Q: The target is a bacterial MoaD/ThiS family protein: MLTVRLTPHLKRFFPVPDEVQVDATTLPEMVQRLDDLWPGLGFYVVDERGALRENVAIWVDGTRLLDRSRFGEPVRDGAVVHVMQALSGG

The starting antibody Fv, numbered sequentially along each chain, is: VH: EVQLVESGGGLIQPGGSLRLSCAASGLTLRYFVISWVRQAPGKGLEWVSVLYIAGNTYYAGSVKGRFTISRDNSKNTLYLQMNSLRAEDTAVYYCARIMLFGEMDVWGQGTTVTVSS VL: DIQMTQSPSSLSASVGDRVTITCRASQSVGIYLNWYQQKPGKAPKLLIYAVDFLQSGVPSRFSGSGSGTDFTLTISSLQPEDFATYYCQQDYDLEPITFGPGTKVDIK

Predicted structure:
Amino acid sequence: MLTVRLTPHLKRFFPVPDEVQVDATTLPEMVQRLDDLWPGLGFYVVDERGALRENVAIWVDGTRLLDRSRFGEPVRDGAVVHVMQALSGG
Amino acid sequence: EVQLVESGGGLIQPGGSLRLSCAASGLTLRYFVISWVRQAPGKGLEWVSVLYIAGNTYYAGSVKGRFTISRDNSKNTLYLQMNSLRAEDTAVYYCARIMLFGEMDVWGQGTTVTVSS
Amino acid sequence: DIQMTQSPSSLSASVGDRVTITCRASQSVGIYLNWYQQKPGKAPKLLIYAVDFLQSGVPSRFSGSGSGTDFTLTISSLQPEDFATYYCQQDYDLEPITFGPGTKVDIK
């Protein structure tokens, strides 16, 4: 069970809460659970090939996922995942 | 490969009607915000209409009440029904996918509508 | 409605020149400011989104900057394939979406 915190920019398109719990053991599975709840949301996180979109940043328990090849690796049960935009202000 | 292809343009007299189609491949239209954008000859880009994932629709003031955006999920196709056409509706019409920051990252090649007596 | 202006409306430049195009919104658009390139007879192509994020496949000589109401597209060293018309676009309020009037970049 993961605790997922979503960027407020998703609220432009989907009626998402600030936080949701999903039954997932990997980040791609987490994205699928989010898409099950809000159809179409997953495609704003991953592209058509299932790769994490370049403008999406993911944090797992306070550590940013920097190596995107690790997107498919297992995540500990009870982890807190932040799905944010990777944009810089400056 | 993600692709949008417009069709249904042509020559029509003022007051007439046309229905434009935007066929999608490599993406499922109902999961995305999709827009129509037009460009009159020698002019800039003008937003026309948008269809949101939840089904709500919005229109530019210049087309409101005359144009209707819709989607057929079984055909993976977006439509623009254009009624009461005017000479100023003459343009190339594009469909485009809108992403989270309003950016249009995928465009069709366009279909030309000419409204002339 | 949020009105968008661009400056200059057109310019002539040589290959290798640094080119700067500005876009001004009638009110703050936050980060909802995007840039497109369009060549004659072609659909627009997304270059930069959310002010300064480079779209995949776009050369690194393109960059964006700005905030609030004032935004800039920069081409650090103009290439022959960069002669085109450039548009800014906002979507701060979900409607209406508006585009700038365009800036045409021609060969000198």

All structures and binding outcomes here are computed predictions, not measurements.

Where does the VL D52S mutant stand relative to the starting design, our baseline?

A: Level with it in predicted binding, so the baseline stays. VL Asp52, in CDR-L2, only grazes target Ser88 and Gly89, and serine makes no lasting contact. The acid seems to contribute little.

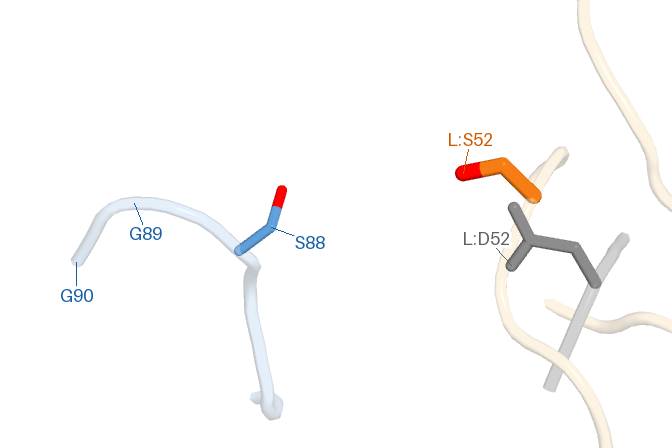
VL D52S near target Ser88, Gly89 and Gly90, with the old side chain gray, the new one orange and the target blue. Throughout, dashed lines are the polar contacts of just the one model drawn; the text follows the consensus of the predictions, so the two can differ.

Q: Characterise the effect of VH I98V, VH M99L and VL I31G together.

A: Unfavourable: predicted binding suffers. In the baseline, VH Ile98 brushes target Phe13 and Tyr44, VH Met99 rests on Tyr44, and VL Ile31 leans on target His9. Trimming or reshaping these side chains may loosen the fit, but the mutant has no reliable pose, and no single substitution can be blamed.

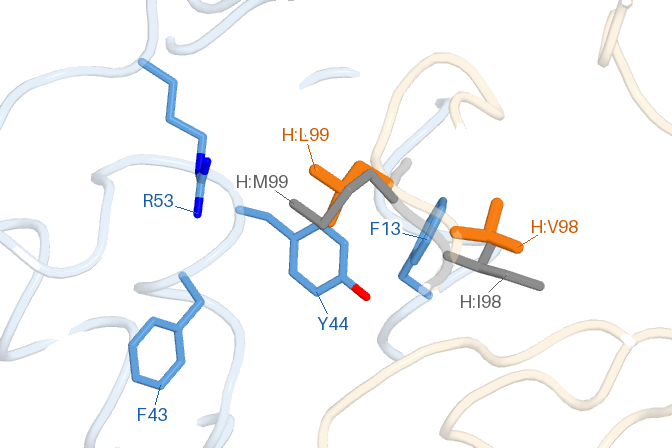
VH M99L and I98V near target Phe13, Phe43, Tyr44 and Arg53.

Q: Would the binder bind better or worse after VH L100W and VL S56A?

A: Far worse, the predictions say, with no dependable pose. VH Leu100, in CDR-H3, nestles against target His9, Leu10 and Phe13, while its backbone hydrogen-bonds to Arg12. VL Ser56 has no stable contact, so the likelier, though unproven, cause is that tryptophan is too bulky.

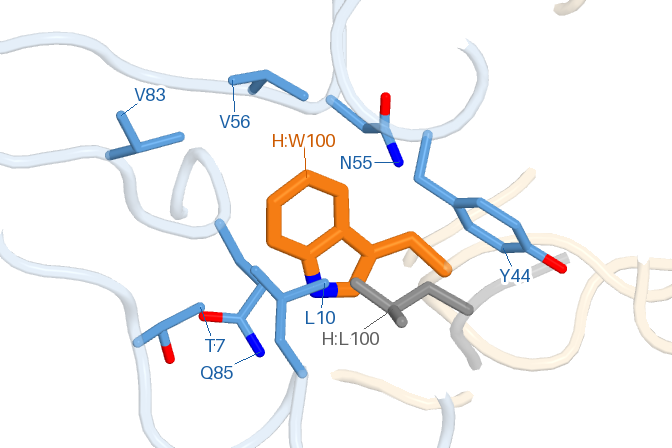
VH L100W among target residues including Leu10, Tyr44, Asn55 and Gln85.

Q: Where does VH V33A stand against the baseline?

A: Behind it in predicted binding, and without a trustworthy pose. VH Val33, in CDR-H1, sits against target Phe13 and makes a backbone hydrogen bond to Tyr44. Alanine keeps the backbone groups, so the loss probably reflects how valine's shape fits the site.

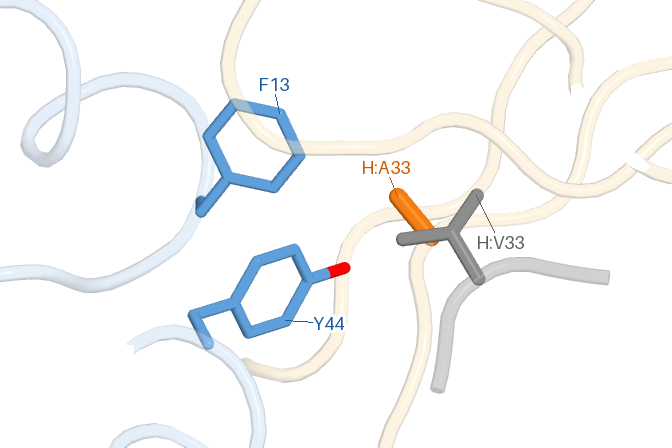
VH V33A beside target Phe13 and Tyr44.

Q: What is the effect of VH R97P?

A: Unfavourable: binding is expected to suffer, and the pose becomes uncertain. VH Arg97 forms a salt bridge with target Glu48, despite the like charge of target Arg53 nearby. Proline cannot make that bridge and may also distort the base of CDR-H3.

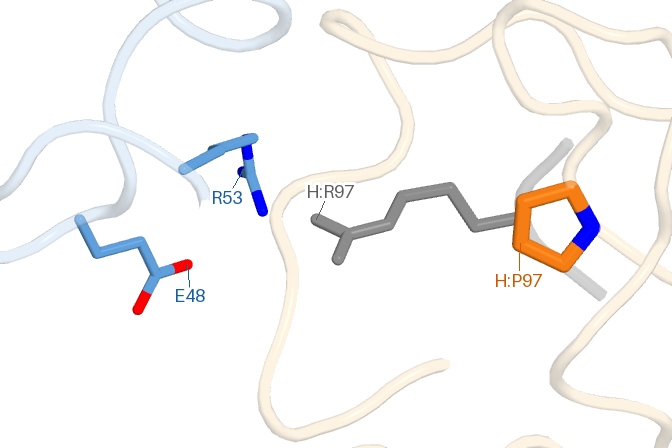
VH R97P near target Glu48 and Arg53.

Q: Is binding better or worse after VH Y52M and VL D91N?

A: Better, as modelled, and this mutant becomes the baseline. Methionine at VH 52, in CDR-H2, lies against target Phe13 as tyrosine does. At VL 91, in CDR-L3, asparagine keeps the backbone hydrogen bond to target Arg12 and exchanges aspartate's salt bridge for a neutral hydrogen bond. That charge pair appears dispensable, though either substitution could supply the gain.

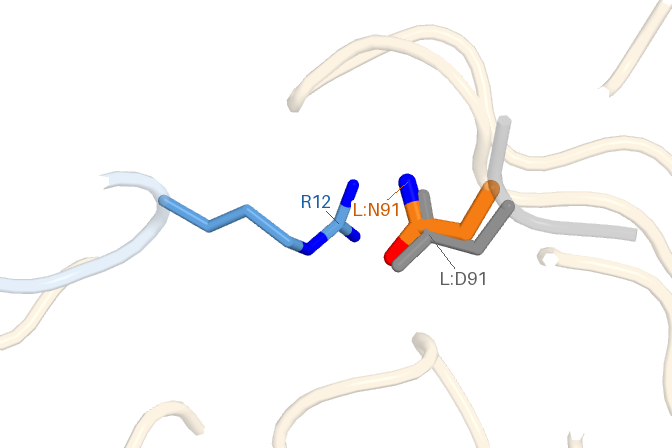
VL D91N beside target Arg12.

Q: Where does a mutant with VH R97K and VH L100V stand?

A: Far behind the baseline in the predictions, with no convincing pose. VH Arg97 pairs with target Glu48, and VH Leu100 now touches target Leu10, Phe13 and Tyr44. Lysine keeps the charge and valine the hydrophobicity, but both are shorter and may fail to reach their partners. Their effects cannot be separated.

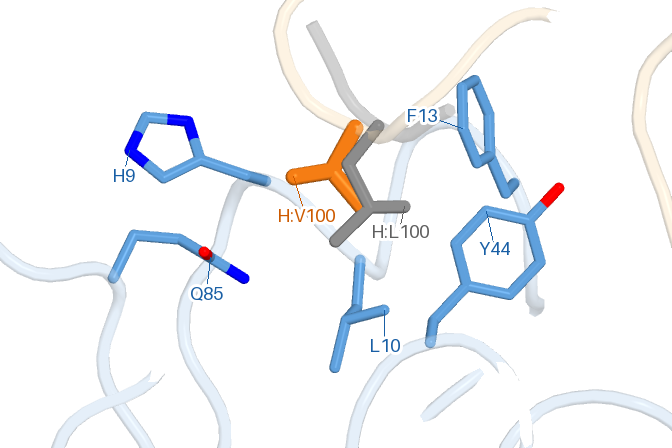
VH L100V among target His9, Leu10, Phe13, Tyr44 and Gln85.

Q: Characterise the combination of VL I31G, N91D and L94P.

A: Strongly unfavourable for predicted binding. VL Gly31 gives up isoleucine's contact with target His9. VL Asp91 regains the salt bridge to target Arg12 but loses the backbone hydrogen bond. VL Pro94 only skims Arg12, whereas leucine covers both Arg12 and Phe13. The pose also shifts, adding contacts at target Glu54 and Asn55 but breaking the bridge from VH Arg97 to target Glu48.

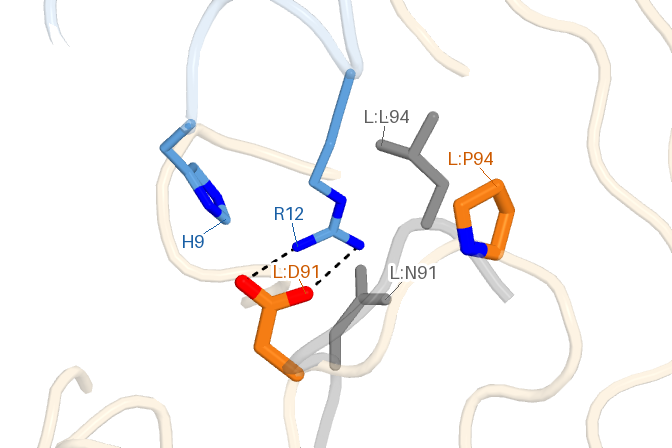
VL N91D and L94P near target His9 and Arg12, with the old binder laid onto the new pose.

Q: Would the binder hold the target more or less tightly after VH I98Y, VL I31T and VL L94F?

A: Less tightly, by prediction. VH Ile98 has a backbone hydrogen bond to target Tyr44 in this baseline, while tyrosine scarcely reaches that residue. VL Thr31 only brushes target His9 and Leu87, replacing isoleucine's firmer contact with His9. VL Phe94 retains leucine's contacts with target Arg12 and Phe13, so the visible losses lie at the other positions.

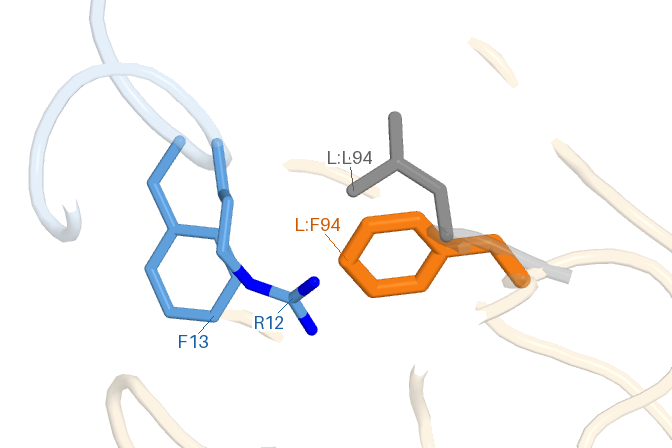
VL L94F beside target Arg12 and Phe13.

Q: How does the mutant with VH L27R, VL Y32L and VL D52N compare with the baseline?

A: It is predicted to fall behind. VH Arg27 lies against target Phe43 and Glu48, improving on leucine's glancing contact, and VL Asn52 remains marginal near target Ser88. VL Leu32 still touches target His9 but loses tyrosine's hydrogen bond to it and the contact with Arg12. VH Phe32 and Val33 also let go of target Tyr44. These losses plausibly outweigh the gains.

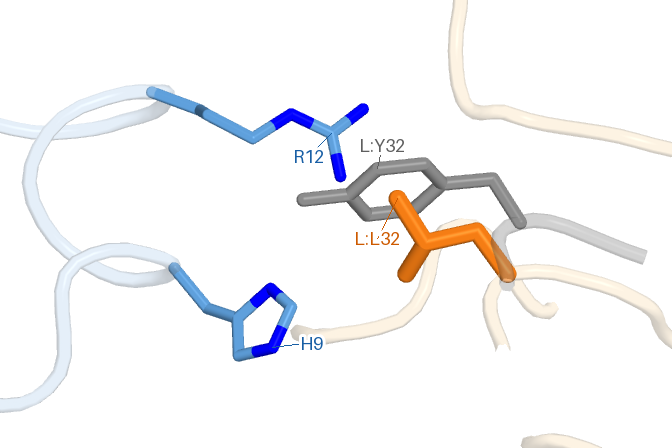
VL Y32L beside target His9 and Arg12.

Q: What effect do VH I98F and VL F53A have?

A: An unfavourable one: modelled binding weakens. VH Phe98 meets target Phe13 but lacks isoleucine's backbone hydrogen bond to Tyr44. VL Phe53 lies across target Ala86, Leu87 and Ser88, where alanine makes only faint contact. Backbone hydrogen bonds from VH Leu100 and VL Tyr92 to target Arg12 disappear too. Either substitution could be responsible.

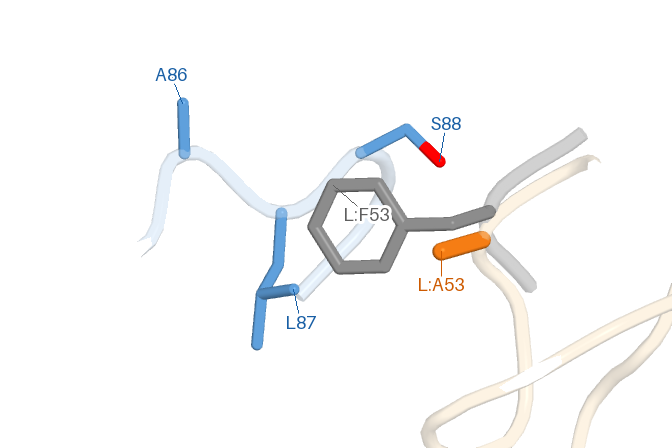
VL F53A near target Ala86, Leu87 and Ser88.

Q: Would the binder do better or worse with VL F53G alone?

A: Better, according to the prediction, making this the new baseline. Glycine abandons the ring's contacts with target Ala86, Leu87 and Ser88 and forms no lasting ones, so contacts do not explain the gain. Perhaps CDR-L2 benefits from extra room or flexibility. The result also hints that the previous mutant's trouble comes from VH I98F.

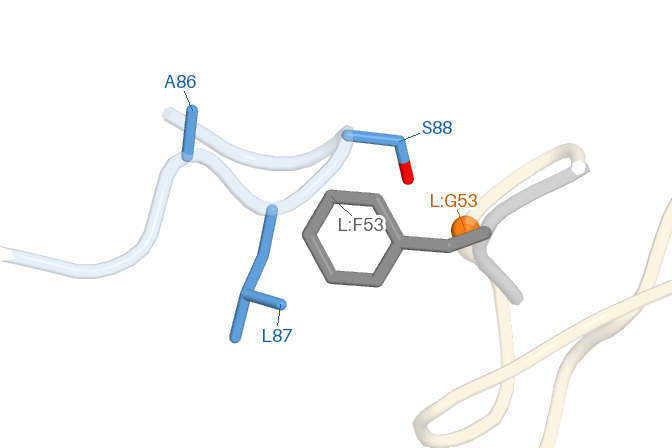
VL F53G near target Ala86, Leu87 and Ser88.

Q: Where does VL N91E stand relative to that baseline?

A: Behind it in computed binding. Glutamate keeps the backbone hydrogen bond to target Arg12 and replaces asparagine's other hydrogen bond with a salt bridge. However, VL Tyr92 and Leu94 both lose their hold on Arg12. An acid here may position the arginine less well for its other partners.

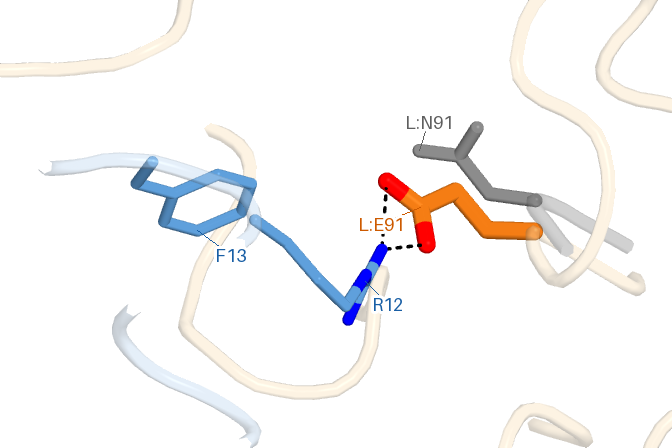
VL N91E near target Arg12 and Phe13.

Q: Characterise the effect of VH M52F, VL D52L and VL P96A.

A: Favourable: predicted binding improves, and all three enter the baseline. VH Phe52 takes over methionine's contact with target Phe13. VL Leu52 trades aspartate's backbone hydrogen bond to target Ser88 for hydrophobic contact with Leu87. VL 96 has no persistent contact either way. Better nonpolar pairing may offset the loss of VH Ile53's contact with target Tyr44 and VL Tyr92's bond to Arg12, but no substitution earns the credit alone.

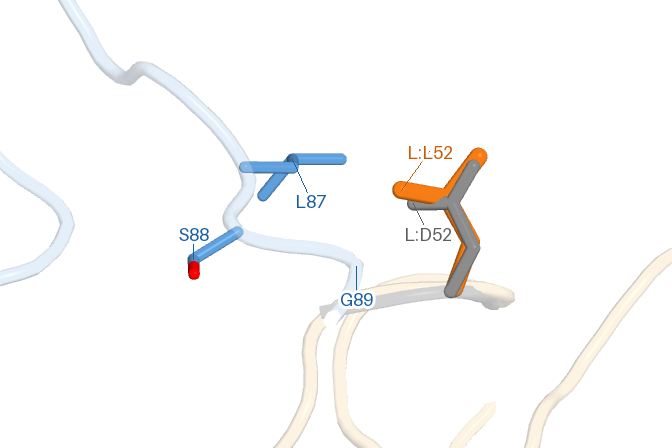
VL D52L near target Leu87, Ser88 and Gly89.

Q: Is binding better or worse after VH F32E and VL L94F?

A: Much worse in the predictions, and no credible pose emerges. VH Phe32 rests against the rings of target Phe43 and Tyr44, and VL Leu94 against target Arg12. A charged glutamate probably suits that aromatic patch poorly, although the VL substitution may contribute.

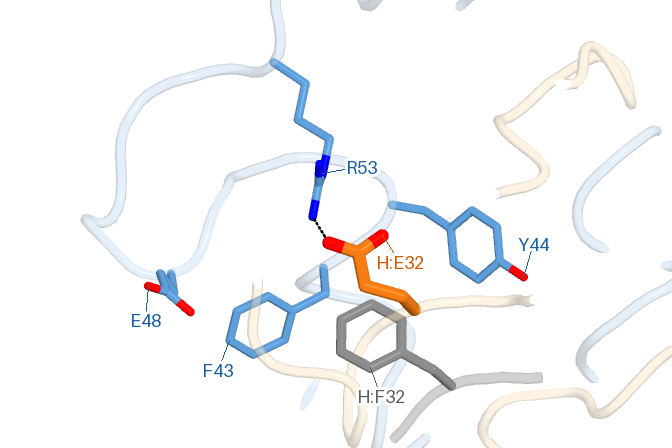
VH F32E near target Phe43, Tyr44, Glu48 and Arg53.

Q: Where does the pair VL N91D and VL L94F stand?

A: Far behind the baseline in predicted binding. VL Asp91 forms a salt bridge with target Arg12, but VL Phe94 makes only slight contact where leucine sits snugly, and VH Leu100 loses its backbone hydrogen bond to Arg12. The bridge apparently cannot compensate for the disturbance around that arginine.

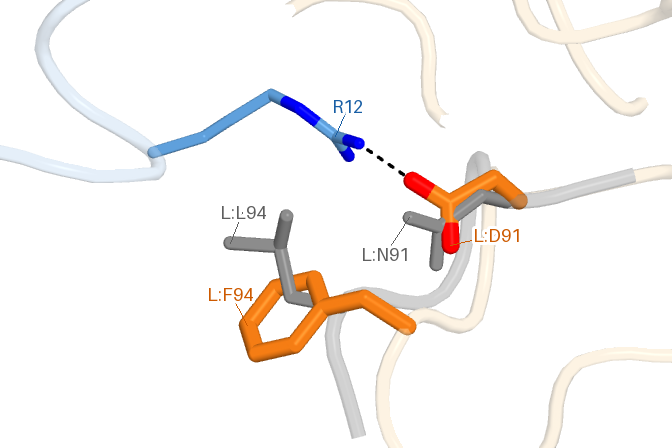
VL N91D and L94F beside target Arg12.

Q: What do VH V33I and VH F52L do to binding?

A: They are unfavourable in the predictions. VH Ile33 still touches target Phe13 but lacks valine's backbone hydrogen bond to Tyr44, and VH Leu52 loses phenylalanine's contact with Phe13. Hydrogen bonds from VH Ile98 to Tyr44 and VL Asn91 to Arg12 also go, despite new contacts elsewhere. Shape seems to matter here as well as hydrophobicity.

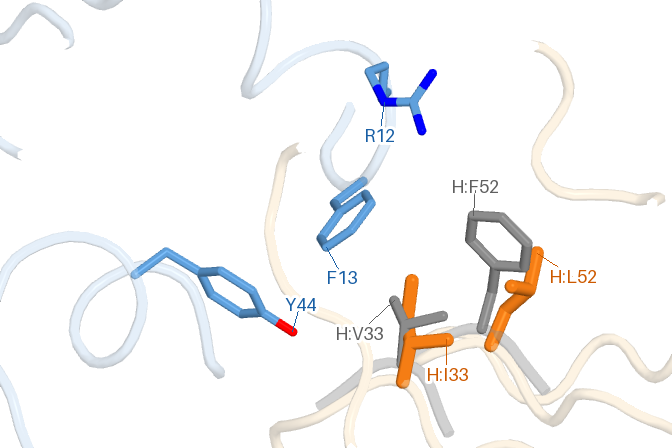
VH V33I and F52L near target Arg12, Phe13 and Tyr44.

Q: Would binding be better or worse with VL N91D alone?

A: Worse, the modelling suggests, so the baseline stays. Aspartate keeps the backbone hydrogen bond and forms a salt bridge to target Arg12, and VL Leu94 gains contact with target Phe13. The contacts do not explain the decline. Since both acids fare worse than asparagine, one possibility is that shedding water from a carboxylate costs more than the bridge returns.

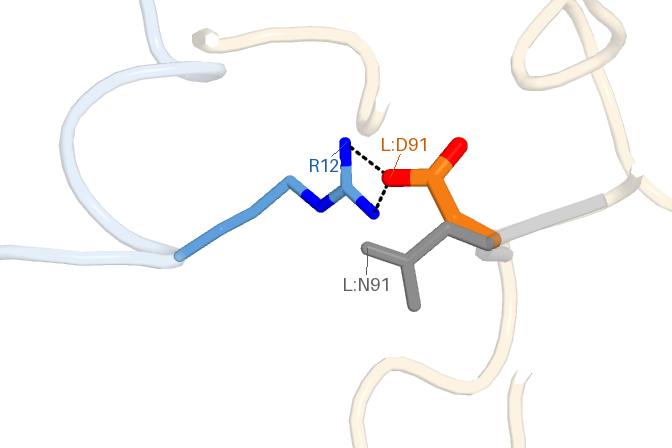
VL N91D beside target Arg12.

Q: Which design is best overall?

A: The one carrying VH Y52F with VL D52L, F53G, D91N and P96A. It is predicted to bind far better than the start, with a confidently modelled interface.

Its sequence is: VH: EVQLVESGGGLIQPGGSLRLSCAASGLTLRYFVISWVRQAPGKGLEWVSVLFIAGNTYYAGSVKGRFTISRDNSKNTLYLQMNSLRAEDTAVYYCARIMLFGEMDVWGQGTTVTVSS VL: DIQMTQSPSSLSASVGDRVTITCRASQSVGIYLNWYQQKPGKAPKLLIYAVLGLQSGVPSRFSGSGSGTDFTLTISSLQPEDFATYYCQQNYDLEAITFGPGTKVDIK

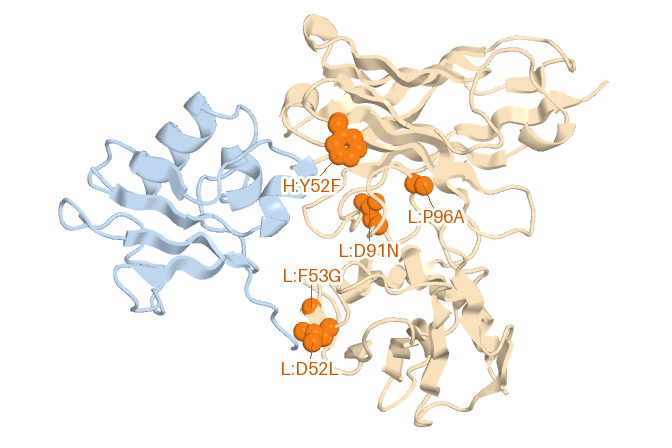
The final complex, with the target pale blue, the binder pale orange and side chains that differ from the start as orange spheres.

Q: What does this target want from a binder?

A: The predictions favour well-fitted hydrophobic side chains over target Leu10, Phe13, Phe43 and Tyr44: VH Phe32, Val33, Phe52, Met99 and Leu100, with VH Val33 and Ile98 making backbone hydrogen bonds to Tyr44. They also favour keeping VH Arg97 paired with target Glu48.

Around target His9 and Arg12, they favour VL Ile31, Tyr32 and Leu94, with neutral, hydrogen-bonding asparagine at VL 91. Near target Leu87, the preferred design has glycine at VL 53 and leucine at VL 52.

Single substitutions argue against acids at VL 91, alanine at VH 33 and proline at VH 97. Combined substitutions suggest, less certainly, avoiding charge at VH 32, aromatics at VH 98 and resizing VH Leu100.